# Fitting a nanobody to a loop-rich site on isomerase mll1393

The site on mll1393, an uncharacterized isomerase from *Mesorhizobium japonicum*, posed a problem of mixed chemistry. Its loops and a short helical stretch presented acidic and basic side chains, aromatic rings and backbone groups close together. A binder had to cover the rings while offering partners to polar groups that would otherwise bond to water.

Target sequence: MQTRNYLLYDVFTTERLAGNPLAVVLDCKGLDTIAMQAIAREFNLSETVFVLPPDNPKHKNRIRIFTPDYEMPFAGHPTVGSAIALAELAGESGAGIFVLEENIGPVRCAVSRHDGAAFAEFDLAKLPEPLQLEADPQAIGAALGLAPHEIGFENHRVAFWSAGVPYVTIPVANLEAAGRIRLDNQAWSELAPRKSEWAFASPYVYCRETVNHESAFHVRMIVPGTPSYEDPATGSAAAAFAGAIMHFDAPTDGISQLWIEQGLEMGRPSRIRLELTVQGGKLASARIGGHAVKVADGKLFI

Starting nanobody (VHH): ELQLVESGGGLVQAGGSLTVSCAASGFTFSRYAMGWSRQAPGKERELVAGISSGGSTYYADTVKGRFTISRDNAKNTLYLQMNSLKPEDTAMYYCARGDYGRWDYPYFDYWGQGTQVTVSG

Computed backbone of the complex, before any changes:
Amino acid sequence: MQTRNYLLYDVFTTERLAGNPLAVVLDCKGLDTIAMQAIAREFNLSETVFVLPPDNPKHKNRIRIFTPDYEMPFAGHPTVGSAIALAELAGESGAGIFVLEENIGPVRCAVSRHDGAAFAEFDLAKLPEPLQLEADPQAIGAALGLAPHEIGFENHRVAFWSAGVPYVTIPVANLEAAGRIRLDNQAWSELAPRKSEWAFASPYVYCRETVNHESAFHVRMIVPGTPSYEDPATGSAAAAFAGAIMHFDAPTDGISQLWIEQGLEMGRPSRIRLELTVQGGKLASARIGGHAVKVADGKLFI
Amino acid sequence: ELQLVESGGGLVQAGGSLTVSCAASGFTFSRYAMGWSRQAPGKERELVAGISSGGSTYYADTVKGRFTISRDNAKNTLYLQMNSLKPEDTAMYYCARGDYGRWDYPYFDYWGQGTQVTVSG
């Protein structure tokens, strides 16, 4: 009999049944890629993490991150959720720092308690870079079901940014506009820049108006598809979005911490913390962080 | 009206060759990754080959070295040249369009009606 223990966490939340769910499968040495992909499909969550021994003995673990359909080189909520889950599994209740090995490279994670709940953050391996956007911004708004005057606020404009995974960052006027978006998949496919040879980039919609007064921005991220999928909380997109914030808001030198709310419209309220370290008017480093809470555990009979 | 229409299927002897093609309409062909999937009776549909908008190709291990995918963007046509055919290649072959959701792996979520390829011997 072959079994693997798993943990189920809700990430970017202090409350169960909110945030972005994550399955963490333990002791995955001996599972091949086909088996991991099949298990991720079985869970059918945004991502499933497979925990492996590290290649470097000074590191905490290696992790592999799968969607139901393919493997990711890196993803934000799996990193935050795995860091918290592995620290809690080891009985580590205080502040700690360790490295998770991911396909994109080693990721340094800090785990602590914040407001009485488990919190983790990691340094971005890559800072956001601007990418060439060839699509008409008004046509992009139309693909979302919005009028041209609803695209943009202040000096913010549609842009294309990547800190590993590229996103089309789309400012919209207010919460009412954000709440009305409806992705026209065909129109989007005809307009969108590519994130790879095989895929179009996803829209990341944001506005300055927020539901929670502590949030700096309200965001939505929709993965195009048939059917499309709205992600509750997207760490890689928040990382790309740091580029738009630096470009349009130009924060002053020093350390800024921003809470980004996501997932409210789809019914899984989430909060991502983005930390920006600005030196000489440039982004010197950034961190993505958030809370996570254990929801369940169990055994896979495989 | 998005359409993918396959043709060129038929009966062929083992070891033989066959080309299937797909006429595409209702979308800007050159913007999309395209591909071929196949389904044998009683089996799941499987990815056979893909070609990106920029011409990069992907092949399933079972067909590498035997099958060649190509596209003619001026004619909105996708091709699959199949050589050294085996009875195991017997299947309904579907033209597919890749729209969404993949980083570096072809994924297709719209298919034509298919063309039958039968390999005897």

All structures and effects on binding were computed rather than measured, with each verdict resting on how a structure prediction model rated the interface. Residues were numbered sequentially along each chain, without an antibody numbering scheme. Each variant was made from and compared with the parent sequence, meaning the best design up to that point.

In the starting model, the nanobody's first binding loop, CDR1, met target Ser189, Glu190 and Phe200. CDR2 lay against target Glu197 and Trp198, while CDR3 reached several target loops, including those bearing Asp69, Ser196 and Gly225.

## The middle of CDR3, near target Asp69

A CDR3 variant with lysine in place of Arg97, tyrosine in place of Trp103 and serine in place of Tyr107 was predicted to bind about as well as the parent sequence, and was not kept. Trp103 had rested against target Val165, Pro166, Lys195 and Ser196, with a hydrogen bond from its backbone to Ser196. Tyr103 only grazed target Asp69, Tyr70, Trp198 and Ala199. Binder positions 97 and 107 lost their faint contacts with target Gln186 and Asp69, respectively.

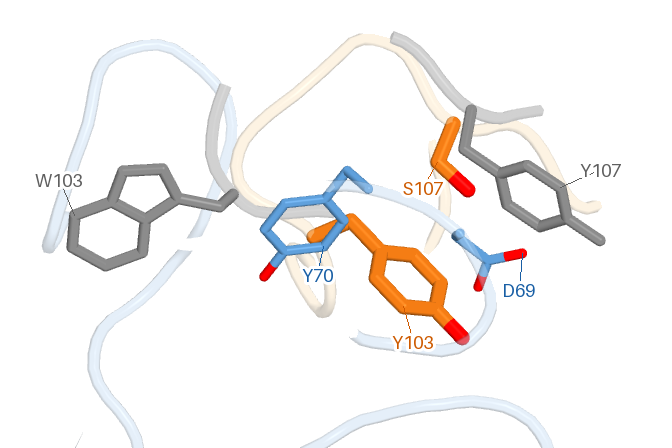
Tyrosine in place of Trp103 and serine in place of Tyr107 near target Asp69 and Tyr70, with the old binder laid onto the new pose, old side chains gray, new ones orange and target residues blue. Dashes in these pictures mark polar contacts in a single prediction; the text goes by what most predictions agree on, which may be fewer bonds.

Leucine in place of Trp103 probably diminished predicted binding, and the parent sequence stood. The leucine gave up the tryptophan's packing and backbone hydrogen bond for glancing contact with target Asp69, Trp198 and Ala199. New packing elsewhere, including binder Tyr100 against target Ser189 and Thr226, apparently did not compensate.

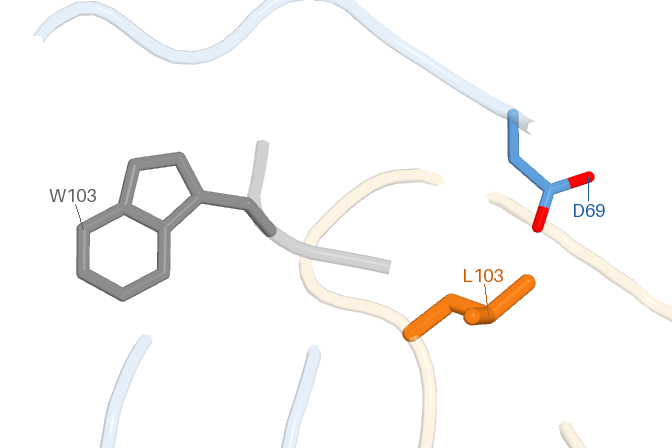
Leucine in place of Trp103 near target Asp69, with the old binder superimposed on the new pose.

On its own, tyrosine in place of Trp103 was predicted to boost binding, and this variant became the parent sequence. Tyr103 brushed the same target residues as the leucine had, so its own contacts did not explain the gain. Its neighbour Asp104, however, now packed against target Ala199. A flat ring smaller than tryptophan's may have helped the loop settle. The result also implied that Lys97, Ser107 or both had earlier cancelled the tyrosine's benefit.

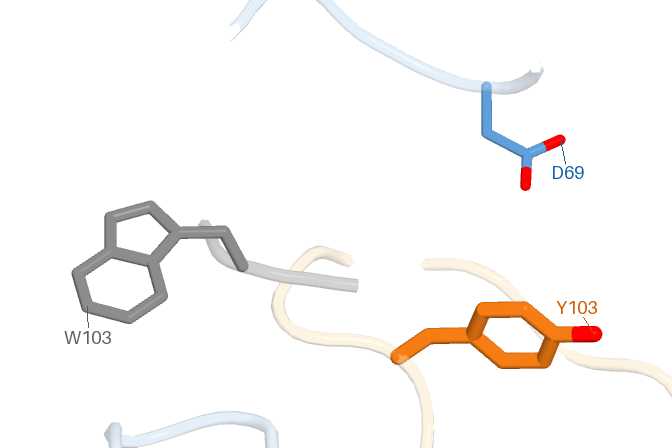
Tyrosine in place of Trp103 near target Asp69, with the old binder superimposed on the new pose.

## The flanks of CDR3, around target Trp198

With valine in place of Gly98, near the start of CDR3, the nanobody was predicted to bind far worse. The glycine had made no consistent target contact, and the valine just reached target Trp198, but the binder shifted on the site. Binder Asp99 lost its hydrogen bond and packing with target Thr226, and binder Tyr100 left target Asn185. The branched, nonpolar side chain seemed to have disturbed its neighbours, and it was discarded.

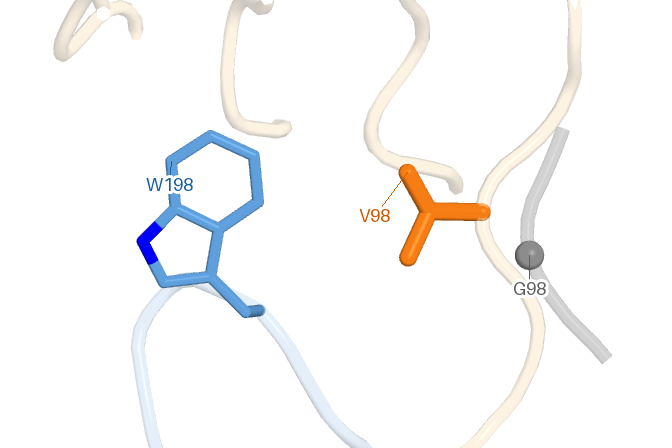
Valine in place of Gly98, shown with target Trp198.

Leucine in place of Gly98 was also predicted to diminish binding sharply and was dropped. The leucine found no stable partner on the target, and the pose moved again. Binder Asp99 lost its packing against target Gly225 and its hydrogen bonds to target Thr226. A position with little contact of its own could evidently influence how the next residue met the target.

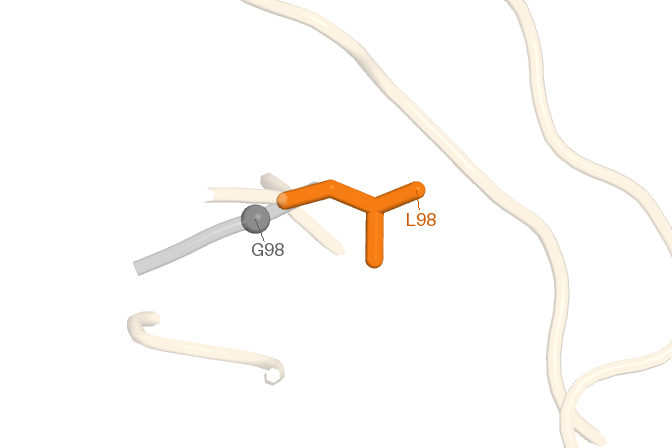
Leucine in place of Gly98, with no target residue near enough to be drawn.

Combining aspartate in place of Gly98, serine in place of Asp99 and lysine in place of Tyr107 left predicted binding essentially unchanged, so the parent sequence stayed. Asp98 lightly touched target Trp198. Lys107 packed against target Asp69 and formed a salt bridge with it, where the tyrosine had held no steady contact. The shorter Ser99 kept a hydrogen bond to the backbone of target Thr226, but lost the bond to its side chain and the packing against target Gly225 and Thr226. Gains and losses may have balanced.

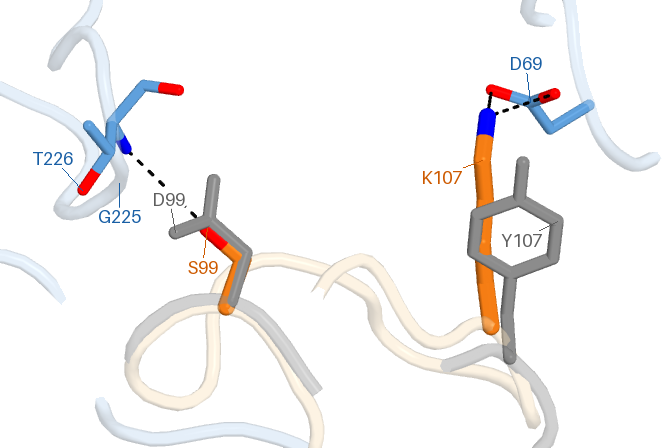
Serine in place of Asp99 and lysine in place of Tyr107, shown with target Asp69, Gly225 and Thr226.

A variant with aspartate in place of Gly98 and lysine in place of Tyr107 was predicted to bind better, and both substitutions were carried forward. Lys107 again paired its positive charge with target Asp69, and Asp98 again skimmed target Trp198. In CDR2, Ser52 and Ser56 gained contacts with target Glu197, and Tyr58 with target Trp198.

Neither substitution could be credited alone, but comparison with the preceding variant suggested that Ser99 had been a cost. The tolerance of Asp98 also hinted that valine and leucine had suffered from their nonpolar character or shape, more than from simply having a side chain.

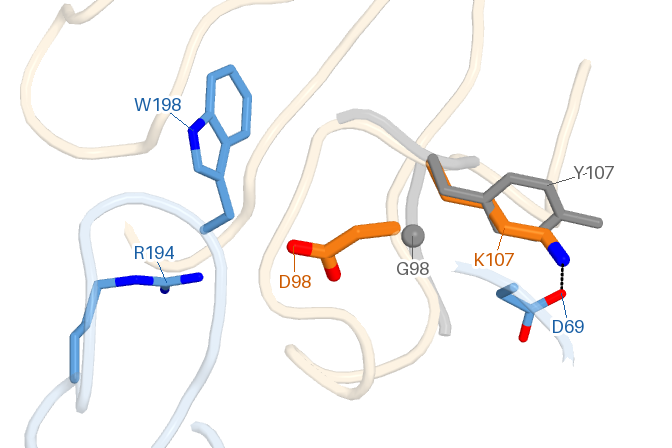
Lysine in place of Tyr107 and aspartate in place of Gly98, shown with target Asp69, Arg194 and Trp198.

Tyrosine in place of Phe108 was predicted to diminish binding and was set aside. Either ring made only marginal contact with target Trp198, while the hydrogen bond from binder Ser52 moved from the side chain of target Glu197 to its backbone. These small changes offered no clear explanation, although the added hydroxyl may have fitted poorly within the binder.

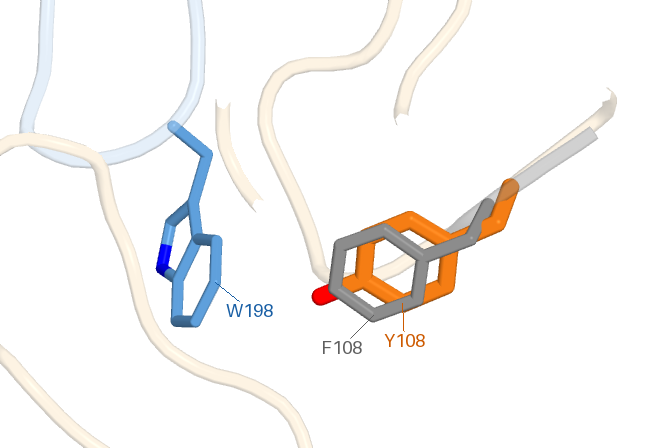
Tyrosine in place of Phe108, shown with target Trp198.

## Binder loops facing target Glu190, Asp69 and Arg194

In CDR1, tyrosine in place of Phe27 and lysine in place of Thr28 made no appreciable difference to predicted binding, and neither was retained. Position 27 had no lasting target contact with either ring. Thr28 had hydrogen-bonded to target Glu190, whereas Lys28 merely packed against it. Bringing opposite charges together had not been enough to produce a salt bridge.

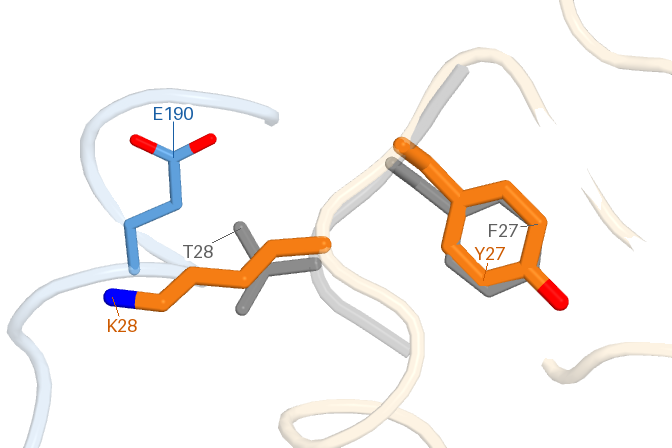
Lysine in place of Thr28 and tyrosine in place of Phe27, shown with target Glu190.

Histidine in place of Tyr103, in CDR3, gave a variant predicted to bind much like the parent sequence, which kept its tyrosine. Both rings grazed target Asp69, Trp198 and Ala199, consistent with a preference for a modest aromatic side chain here. The salt bridge from binder Lys107 to target Asp69 disappeared without an evident penalty, a caution against giving that contact too much weight.

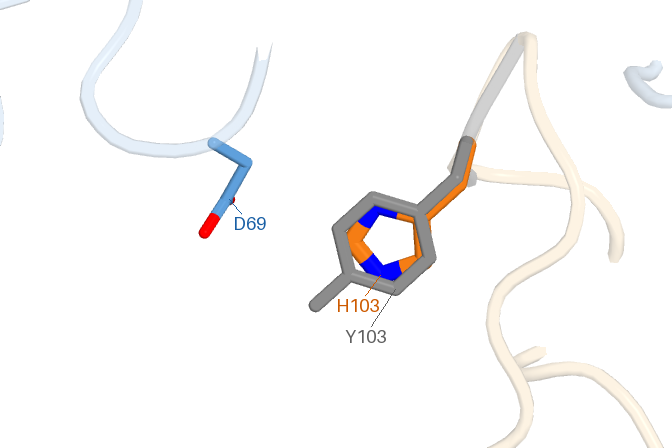
Histidine in place of Tyr103, shown with target Asp69.

Aspartate in place of Arg31 in CDR1, together with histidine in place of Gly54 in CDR2, was predicted to diminish binding, and the pair was rejected. The long arginine had hydrogen-bonded to the backbone of target Ser189 and Ala192 and lain against target Phe200. Aspartate, short and lacking side-chain donors, kept only the bond from its own backbone to target Arg194. His54 packed against that same target arginine, while binder Thr28 and Ser52 lost hydrogen bonds. Removing Arg31 was a plausible cause, though it was not tested separately.

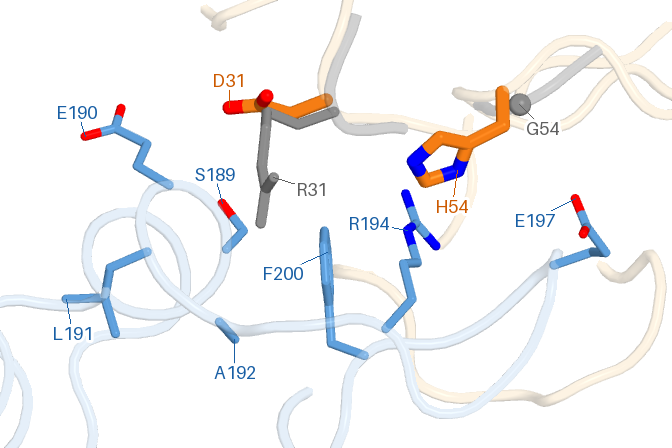
Aspartate in place of Arg31 and histidine in place of Gly54, with target residues including Ser189, Ala192, Arg194, Glu197 and Phe200.

## CDR3 along the target loops bearing Thr226 and Phe200

Asparagine in place of Ser30 in CDR1, with asparagine in place of Asp99 and arginine in place of Lys107 in CDR3, was predicted to boost binding slightly. All three entered the parent sequence. Position 30 made no steady target contact before or after, and Arg107 preserved the salt bridge to target Asp69. Asn99 kept the hydrogen bond to the backbone of target Thr226 and, unlike the earlier serine, the packing against target Gly225, but lost its other contacts with Thr226. Nearby, binder Tyr100 gained packing against target Gly225, and binder Arg102 bonded to the backbone of target Pro224. The small gain could not be assigned to any one substitution.

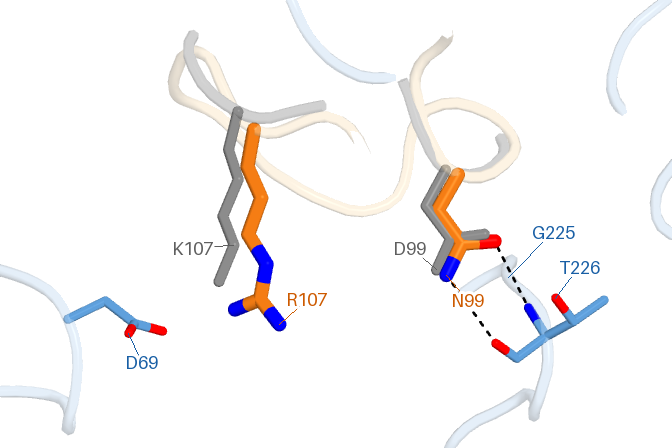
Asparagine in place of Asp99 and arginine in place of Lys107, shown with target Asp69, Gly225 and Thr226.

The variant with leucine in place of Gly101 was predicted to bind far worse and was abandoned. The glycine had formed a backbone-to-backbone hydrogen bond with target Phe200. With leucine, the binder could not be placed reliably, so no new contacts could be read. Such a close approach of the main chains probably depended on glycine's small size or its unusual range of backbone angles.

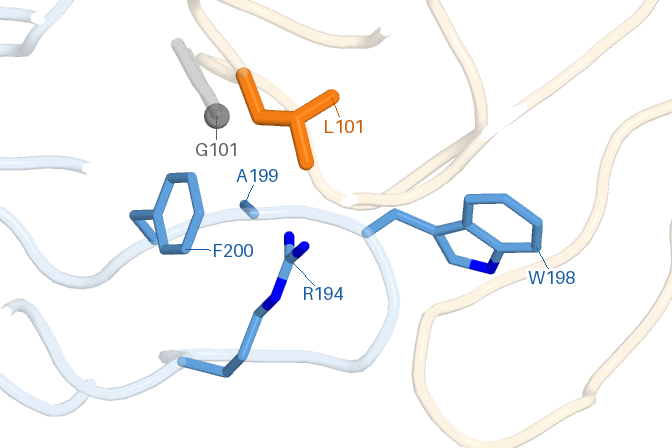
Leucine in place of Gly101, shown with target Arg194, Trp198, Ala199 and Phe200.

Leucine in place of Asp104 and threonine in place of Tyr110 were together predicted to diminish binding, leaving the parent sequence unchanged. Leu104 still packed against target Lys195 and reached target Tyr70, but could not replace the aspartate's hydrogen bond to target Ser196. The shorter Thr110 lost the tyrosine's hydrogen bond to target Thr226. Binder Arg107 also came close to the similarly charged target Arg41. Any of these changes might have contributed.

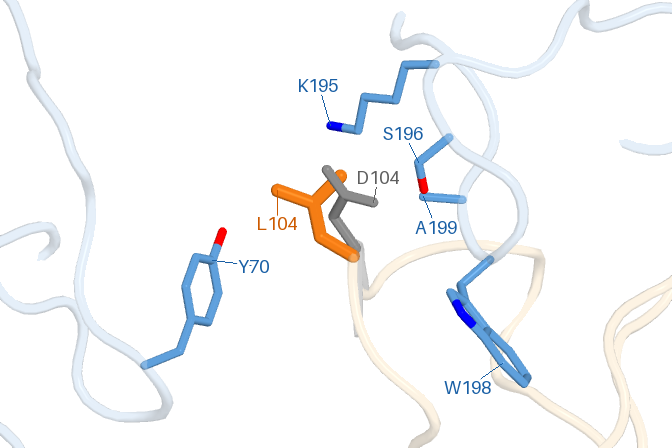
Leucine in place of Asp104, shown with target Tyr70, Lys195, Ser196, Trp198 and Ala199.

## The interface as a whole

The best design carried Asn30, Asp98, Asn99, Tyr103 and Arg107. It was predicted to bind far better than the starting nanobody, and its interface was modelled with confidence.

Final sequence: ELQLVESGGGLVQAGGSLTVSCAASGFTFNRYAMGWSRQAPGKERELVAGISSGGSTYYADTVKGRFTISRDNAKNTLYLQMNSLKPEDTAMYYCARDNYGRYDYPRFDYWGQGTQVTVSG

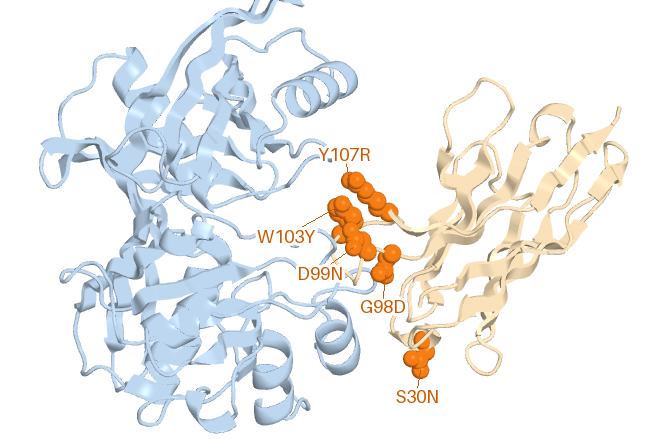
The whole final complex, with the target pale blue, the binder pale orange and side chains that differ from the start as orange spheres.

The predictions favored a binder that surrounded the target's aromatic rings with polar contacts. In CDR1, the long Arg31 bonded to target backbone and covered target Phe200. Small CDR2 serines bonded to target Glu197 and Arg194, while binder Ala33, Ser52 and Pro106 lay against target Trp198.

In CDR3, they favored glycine at 101, aspartate or asparagine at 99 beside target Gly225, and a single aromatic ring at 103, where tyrosine gave the only gain traced to one substitution. With less certainty, they supported lysine or arginine at 107 facing target Asp69, accompanied by Asp98, and hydrogen-bonding side chains at 104 and 110 able to reach target Ser196 and Thr226.

They weighed most heavily against valine or leucine at binder position 98 and leucine at 101. They also disfavored tyrosine at 108, and combinations that stripped the side-chain hydrogen bonds from Arg31 or from Asp104 and Tyr110.